Side-chain replacements in a minibinder against a Roadblock/LAMTOR2 domain-containing protein

The target was a Roadblock/LAMTOR2 domain-containing protein.

Target sequence: MNLKSTPKIYNYLDGNGNKYIISNELIEYIPVKPSFSSSGVYNGGDYIKKEISEIQYNKLATSLNIAIKNKKCHIKNRVKMSGLIVIQEENKEKAYILSPGSEEISKIENLLKNMISN

Starting binder sequence: GEEESSAFSAEMQEAIAKYILGEELSEEERRIIRSILRNPRLRRELREALRDAGYEEAFEEALRRQ

Predicted structure:
Amino acid sequence: MNLKSTPKIYNYLDGNGNKYIISNELIEYIPVKPSFSSSGVYNGGDYIKKEISEIQYNKLATSLNIAIKNKKCHIKNRVKMSGLIVIQEENKEKAYILSPGSEEISKIENLLKNMISN
Amino acid sequence: GEEESSAFSAEMQEAIAKYILGEELSEEERRIIRSILRNPRLRRELREALRDAGYEEAFEEALRRQ
């Protein structure tokens, strides 16, 4: 009786607080609630739950893991416009905070937006 | 679905990330990369994933280092 390793589940939070949950079968987008201020309104869009292929998961995981390994783009504390990657492992969460303006943030978010739009 | 899958395992993903970043690979990680690159389907799949993630140029550079 041998186990199979379960693909990791990733959470990605963008600088506005919108959340993406990525499993090997599914991408889920949970926007922040609309907020209103004197300068305007922020709206993250609608909740989306969408099946993804193994190929699509692979692309997301590759992008996420490169950002996780590239220590140059990491910072210690969440700040405005930072990106946050969270991996669920057993009883633990591992979190990686990406510096605002990092190319890694743009690359991850472009993939995520493309997958939930198509 | 047999043992072959289009998804890269967590171990393979770690090896891929280190390979792209130019970090030193363990012997096991080198074997993982080699097995991916020897398989035309997996190599194509990796290239597409890296291209779509914005790392195609880094992939080409990593290939030149081998």

All structures described here, and all gains, losses and neutral effects, were computed rather than measured.

Mutant 1. The starting binder served as the first parent and received L to H at position 21, in helix 1. The leucine had rested against target I66, K69 and N70. The predicted verdict was greatly reduced binding, and the replacement was dropped. The mutant could not be placed reliably on the target. Probably a polar imidazole was a poor cover for target I66 and the hydrocarbon stem of K69.

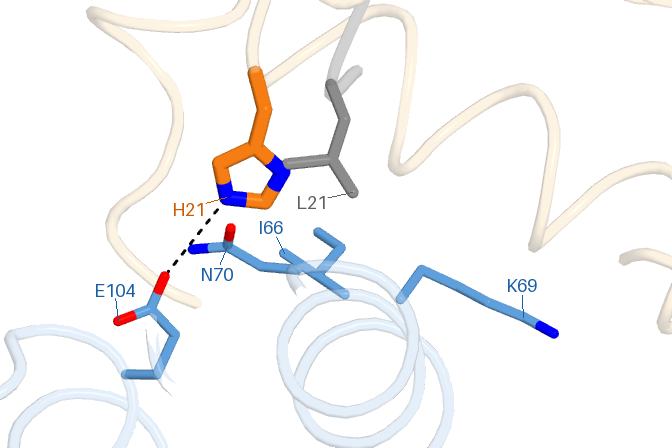
L to H at position 21 beside target I66, K69, N70 and E104, with the old side chain gray, the new one orange and target residues blue. Each close-up shows one of several predicted models, with close polar atoms joined by dashes; the discussion ignores those that don't recur across predictions.

Mutant 2. The replacement was Y to E at position 55, in helix 4, where the ring had lain against target I66 and K107. In short, binding was likely far worse, and the parent stood. No dependable complex emerged. Glutamate could in principle pair with target K107, but this apparently did not make up for removing a broad ring from I66.

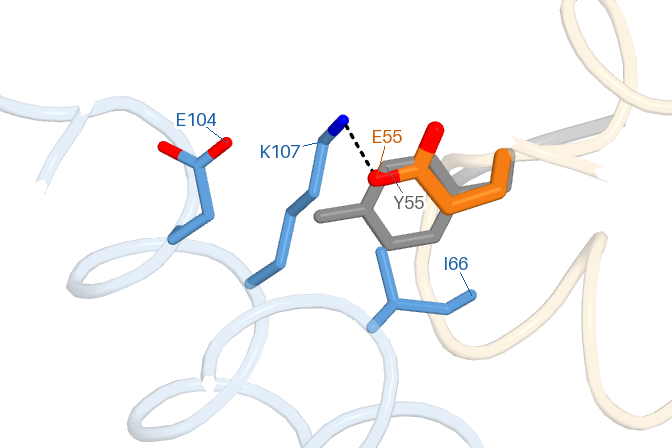
Y to E at position 55, with target I66, E104 and K107.

Mutant 3. G to E at position 54 altered a loop residue whose backbone had hydrogen-bonded to target K107. With glutamate in place, predicted binding was much weaker than for the parent, so glycine stayed. The binding geometry became uncertain. Glycine allows backbone angles that other residues resist, and the turn before helix 4 may have depended on them.

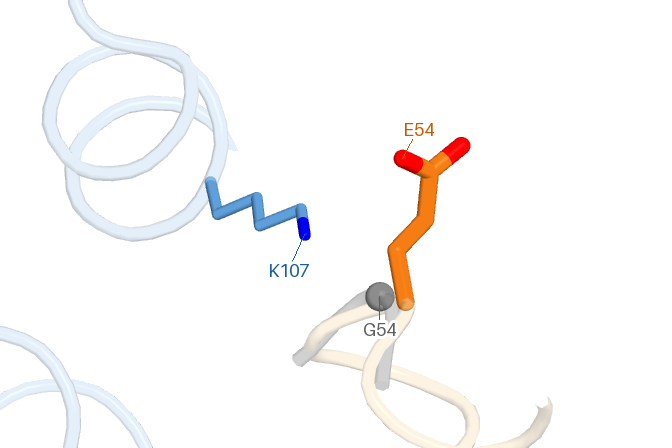
G to E at position 54, laid onto the parent's pose beside target K107.

Mutant 4. Three replacements came together: A to H at position 7, I to L at position 20 and A to Y at position 49. The old residues, in the opening loop, helix 1 and helix 3, had touched target E54, I66 and K59, respectively. In the model, the set rendered the binder far less sticky, and it was discarded. No convincing bound arrangement was found. Tyrosine may have crowded the target helix, but the effects could not be separated.

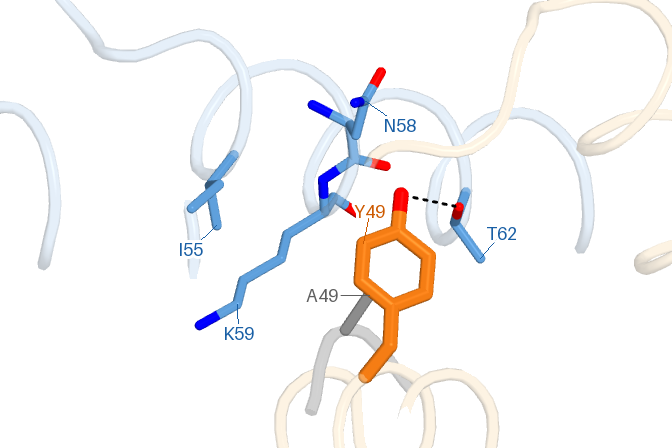
A to Y at position 49, with target I55, N58, K59 and T62.

Mutant 5. D to E at position 52 lengthened a helix 3 residue that had leaned on target K59 and formed a salt bridge with it. As a result, predicted affinity was neither gained nor lost, and the parent was retained. Glutamate preserved both interactions, although binder A10 left target K8. The flexible K59 side chain could presumably meet a carboxylate at either distance.

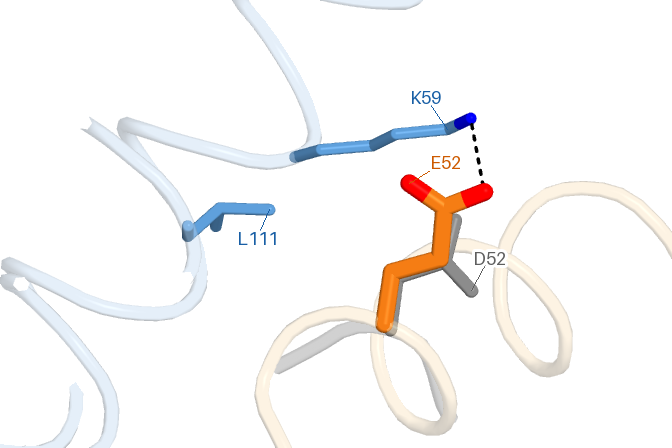
D to E at position 52, with target K59 and L111.

Mutant 6. This mutant combined A to E at position 7, A to G at position 53 and Y to F at position 55. Binder A7 had touched target E54, A53 in helix 3 had met target S63, and Y55 had covered target I66 and K107. The computed verdict was sharply reduced binding, and none was kept. The new contacts could not be established. Repulsion from target E54, a helix loosened by glycine and the missing hydroxyl were all possible causes.

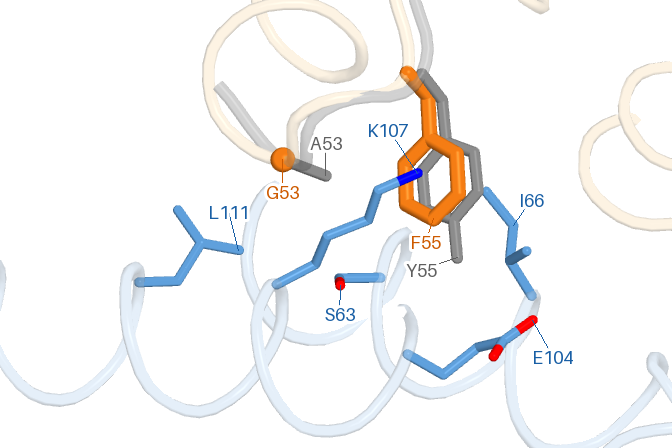
Y to F at position 55 and A to G at position 53, with target S63, I66 and K107.

Mutant 7. A to L at position 7 enlarged the loop residue that had rested on target E54. In brief, binding was likely better, and this mutant became the parent. Leucine lay against target N58 instead. Its longer nonpolar side chain probably buried surface that a methyl group could not reach.

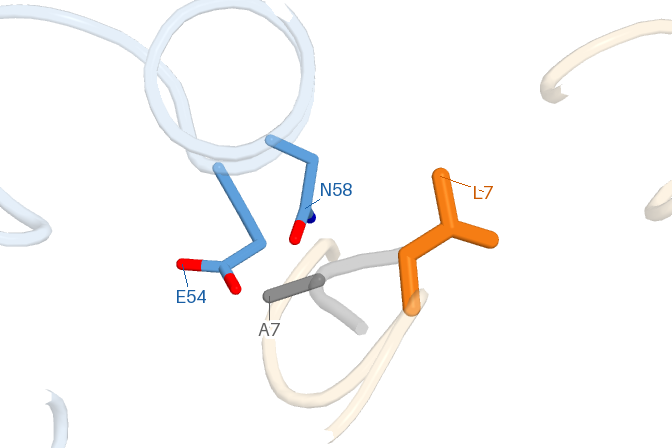
A to L at position 7, with target E54 and N58.

Mutant 8. I to T at position 20 put a smaller, more polar residue where helix 1 had touched target I66. With threonine in place, modelled binding was about the same as for the parent, which kept isoleucine. Threonine still met target I66, and binder A49 gained contact with target T62. A branched side chain bearing a methyl group seemed sufficient here.

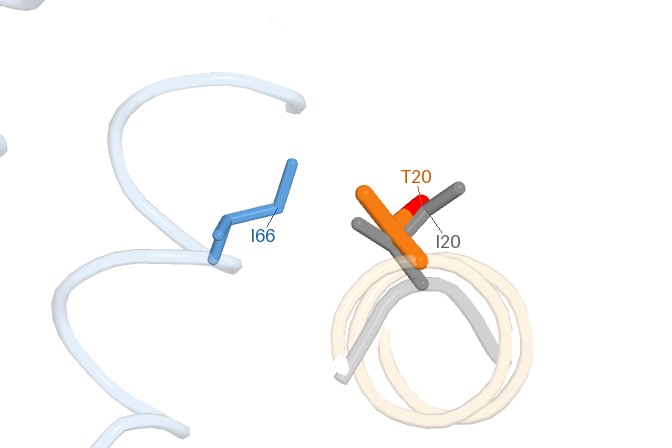
I to T at position 20, with target I66.

Mutant 9. The replacement was E to V at position 45, in helix 3, where glutamate had only grazed target I55. By prediction, it made the binder stickier toward the target, and V45 joined L7 in a new parent. Valine merely brushed target N58, so direct contacts did not explain the gain. Removing a charge from beside the nonpolar target I55 may have helped.

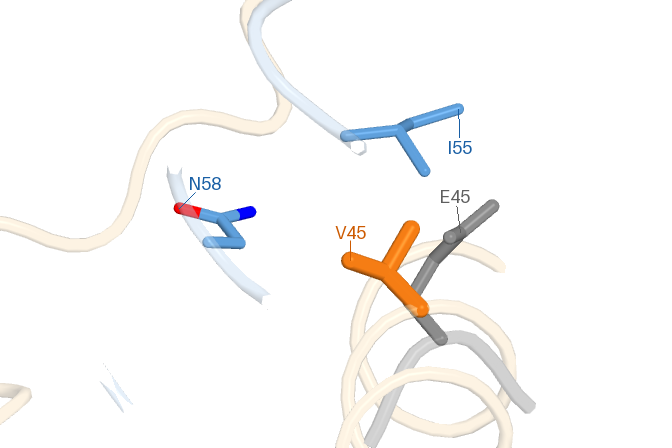
E to V at position 45, with target I55 and N58.

Mutant 10. L to V at position 7 shortened a side chain that, in the current parent, lay against target E54 and Y57. As a result, predicted affinity was lost, and leucine remained. Valine made only glancing contact with target N58. Together with the earlier alanine, this suggested that the position needed reach as well as nonpolar character.

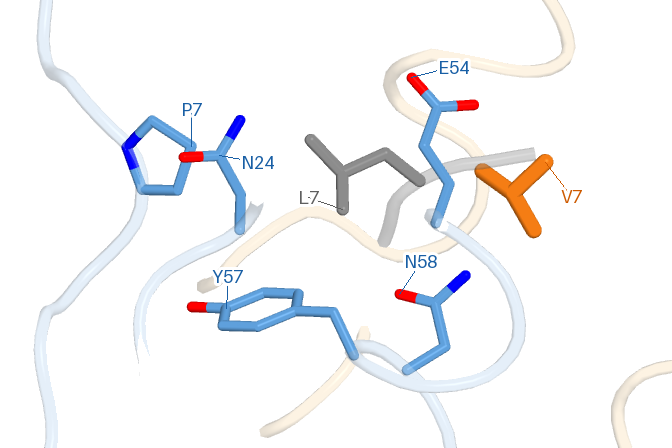
L to V at position 7, with target P7, N24, E54, Y57 and N58.

Mutant 11. Q to S at position 13 changed a helix 1 residue that had spanned target A61, T62 and N65, hydrogen-bonding to both the backbone and side chain of T62. The verdict was a large predicted reduction in binding, and glutamine was kept. Serine scarcely reached target N65, and binder K18 lost its contact with target K69. Although polar, serine was probably too short to supply either the hydrogen bonds or the packing.

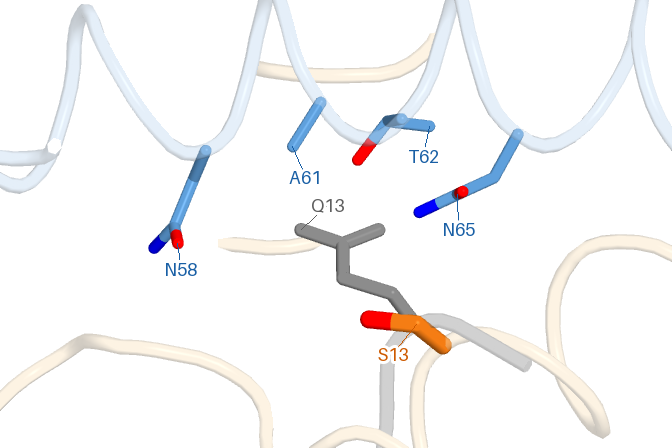
Q to S at position 13, with target N58, A61, T62 and N65.

Mutant 12. The replacements were F to Y at position 8, A to T at position 10 and K to Q at position 18. In the loop, F8 had held target N58 through packing and a backbone hydrogen bond, while A10 and K18 in helix 1 had touched target K8 and K69. Put briefly, binding was likely worse, and the parent stood. Binder Y8 and T10 kept the old contacts, but Q18 only skimmed target K69. Binder E14 switched its salt bridge from target K69 to K8, while Q13 left target N65 and A53 left target S63. This scattered loosening may have caused the decline, which could not be assigned to one replacement.

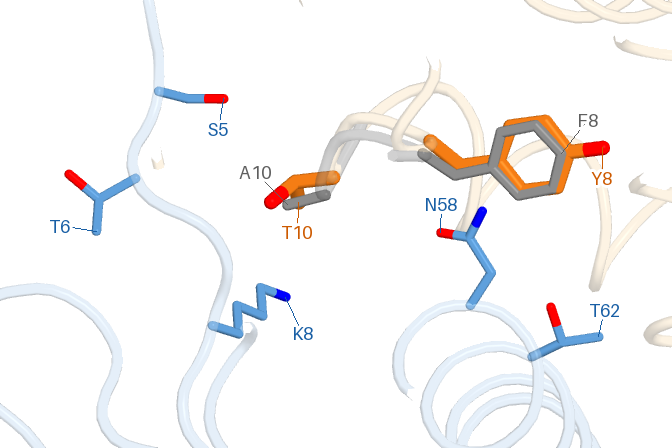
F to Y at position 8 and A to T at position 10, with target K8, N58 and T62.

Mutant 13. S to I at position 6 accompanied A to D at position 10 and A to V at position 49. The loop backbone at S6 had hydrogen-bonded to target E54, and the alanines had touched target K8 and K59, respectively. With all three in place, predicted binding was stronger than for the parent, and all were carried forward. Binder I6 kept its backbone bond, added another to target N58 and lay against E54 and I55. Binder D10 stayed against target K8 and hydrogen-bonded to its backbone, while V49 nestled among target I55, N58, K59 and T62. Elsewhere, L7 reached target N24 and E48 reached target I55, although Q13 left target N65 and A53 left target S63. Fuller burial of target I55 and the added hydrogen bonds plausibly explained the gain, with credit belonging to the set.

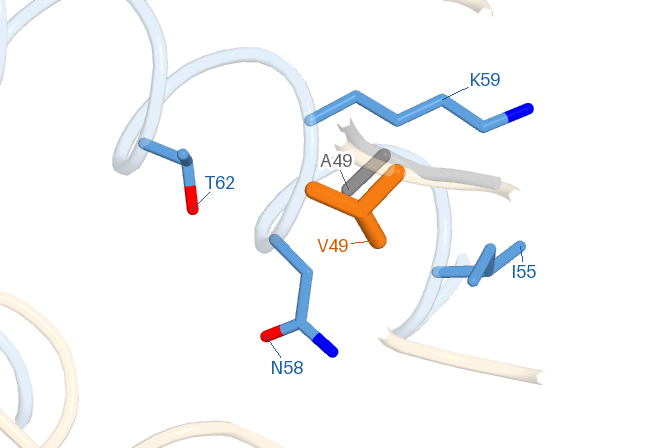
A to V at position 49, with target I55, N58, K59 and T62.

Mutant 14. This mutant carried S to K at position 5, A to K at position 17 and K to Y at position 18. Loop residue S5 had hydrogen-bonded to target E54; in helix 1, A17 had sat against target N65 and I66, and K18 against target K69. In the calculation, the combination left the binder much less sticky, and it was set aside. No trustworthy placement was obtained. Lysine may not have fitted the space occupied by A17, though that replacement was never examined alone.

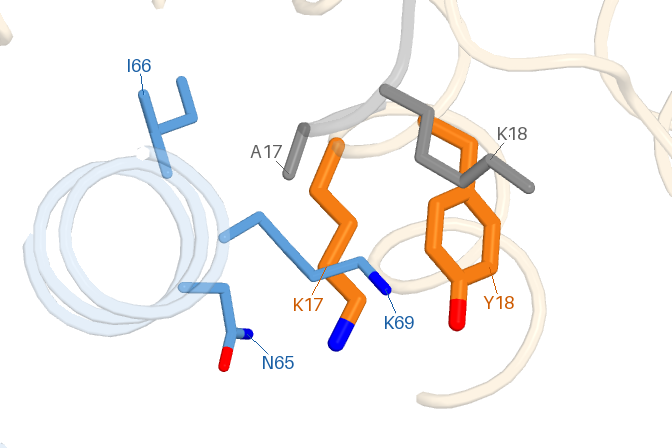
A to K at position 17 and K to Y at position 18, with target N65, I66 and K69.

Mutant 15. F to L at position 8 removed the aromatic ring from the loop residue lying on target N58. The result was no clear gain or loss of computed affinity, and the parent kept phenylalanine. Leucine maintained the packing and the backbone hydrogen bond, although binder L7 slipped away from target N24. The contact apparently did not require a ring.

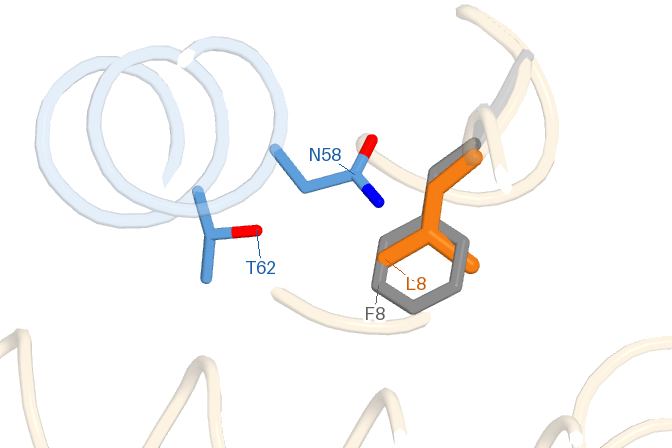
F to L at position 8, with target N58 and T62.

Mutant 16. The loops received S to Y at position 5, L to I at position 7 and G to K at position 54. Binder S5 had hydrogen-bonded to target E54, L7 had lain among target P7, N24, E54 and Y57, and the G54 backbone had bonded to target K107. The modelled verdict was greatly reduced binding, and the parent was unchanged. Tyrosine found no stable partner and isoleucine lost target N24, while lysine kept the backbone bond and rested against target K107. Hydrogen bonds also vanished between the binder's I6 backbone and target E54, and from binder D10 and Q13 to the target backbone. The replacements seemed jointly to have unsettled the opening loop and helix 1.

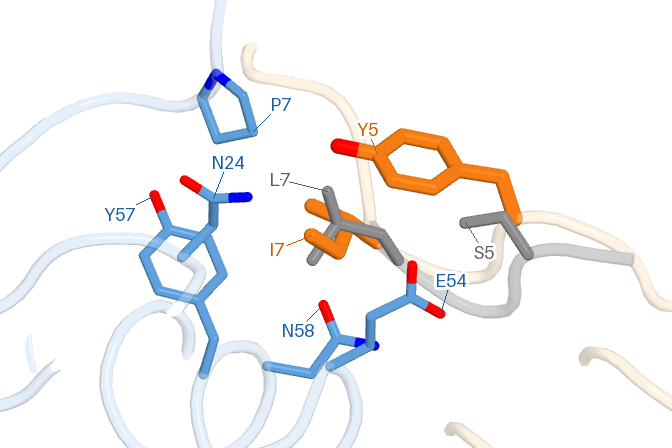
L to I at position 7 and S to Y at position 5, with target P7, N24, E54 and Y57.

Mutant 17. L to H at position 7 was combined with Q to H at position 13 and V to W at position 49. Leucine had occupied the patch around target Y57, glutamine had engaged target A61 and T62, and valine had touched target I55, N58, K59 and T62. In short, binding was likely far worse, and none was adopted. Binder H7 and H13 hydrogen-bonded to target E54 and N58, respectively, but the former kept only E54 of its old neighbours and the latter gave up T62. Tryptophan met only target N58 and K59, and binder I6 lost its hold on target E54 and I55. The new polar contacts apparently could not repay the combined loss of fit.

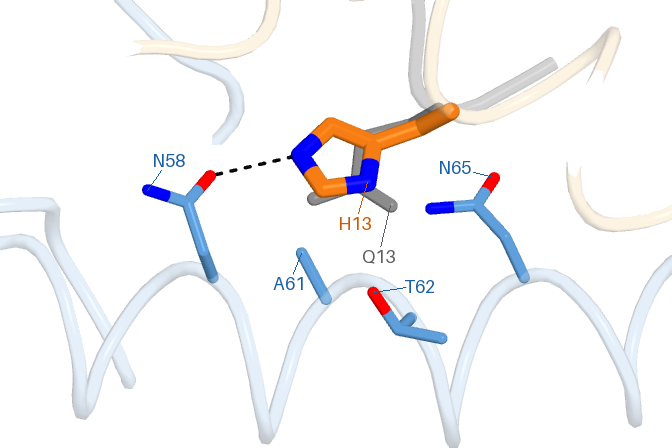
Q to H at position 13, with target N58, A61, T62 and N65.

Mutant 18. L to Q at position 50 changed a helix 3 residue that had lightly brushed target T62 and I66. With glutamine in place, expected binding roughly matched that of the parent, which was retained. Glutamine hydrogen-bonded to target T62 and binder D10 reached target P7, but binder Q13 lost its packing against T62. These changes may have offset one another.

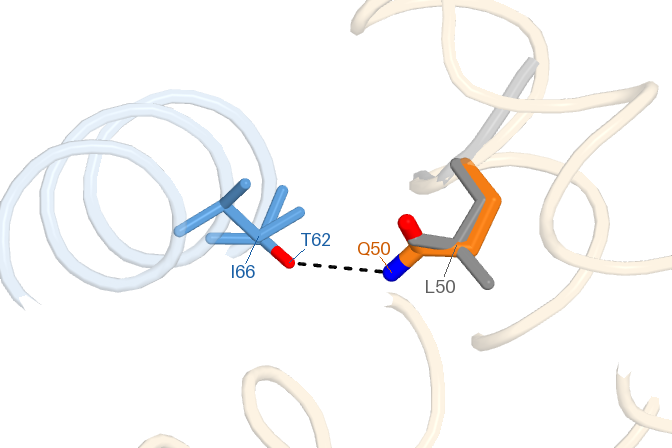
L to Q at position 50, with target T62 and I66.

Mutant 19. The replacements were E to W at position 23, D to W at position 52 and G to L at position 54. Loop residue E23 had grazed target K69, D52 had formed a salt bridge with target K59, and the G54 backbone had bonded to target K107. As a result of the set, much predicted affinity was lost, and the parent stood. Each new side chain lay against the corresponding lysine and the backbone bond survived, but target K59 lost its salt bridges to binder positions 48 and 52. Lost charge pairing, strain in the turn without glycine, or both may have outweighed the added packing.

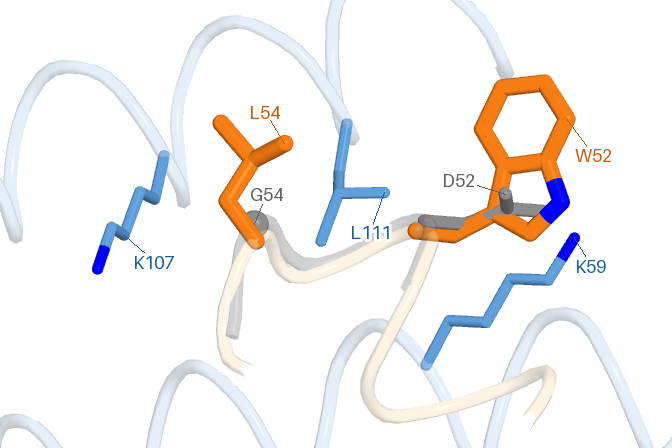
D to W at position 52 and G to L at position 54, with target K59, K107 and L111.

The best design was mutant 13, predicted to bind far better than the starting binder. It carried S to I at position 6, A to L at position 7, A to D at position 10, E to V at position 45 and A to V at position 49, and its interface was modelled with confidence.

Final binder sequence: GEEESILFSDEMQEAIAKYILGEELSEEERRIIRSILRNPRLRRVLREVLRDAGYEEAFEEALRRQ

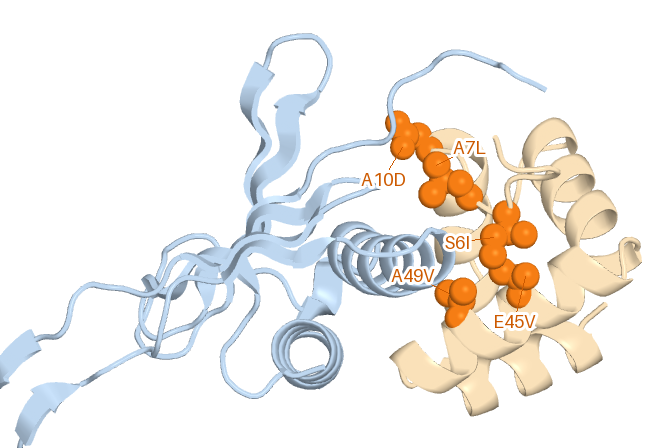
The whole final complex, with the target pale blue, the binder pale orange and the side chains that differ from the start as orange spheres.

The predictions favored a binder that covered the target helix from E54 to K69, with nonpolar contacts toward both ends and hydrogen bonds between them. At one end, they favored leucine at binder position 7, long enough to reach target Y57, and valine over glutamate at position 45. Binder I6 and V49, both against target I55, were favored as a set with D10 beside target K8. In the middle, the preferred arrangement had the backbone of binder positions 6 and 8 bonded to target N58, Q13 bonded to target T62, and acidic residues at 48 and 52 paired with target K59. At the other end, it kept binder L21 and Y55 over target I66, with a small A17 alongside and glycine in the turn at 54.

Leucine at binder position 8, threonine at 20, glutamine at 50 and glutamate at 52 were each tolerated without predicted benefit. The predictions argued against shortening positions 7 or 13, placing polar or charged residues at 21 or 55, and replacing G54. Bulky residues at 17, 49 and 52 also appeared unfavorable, though that evidence came only from combined replacements.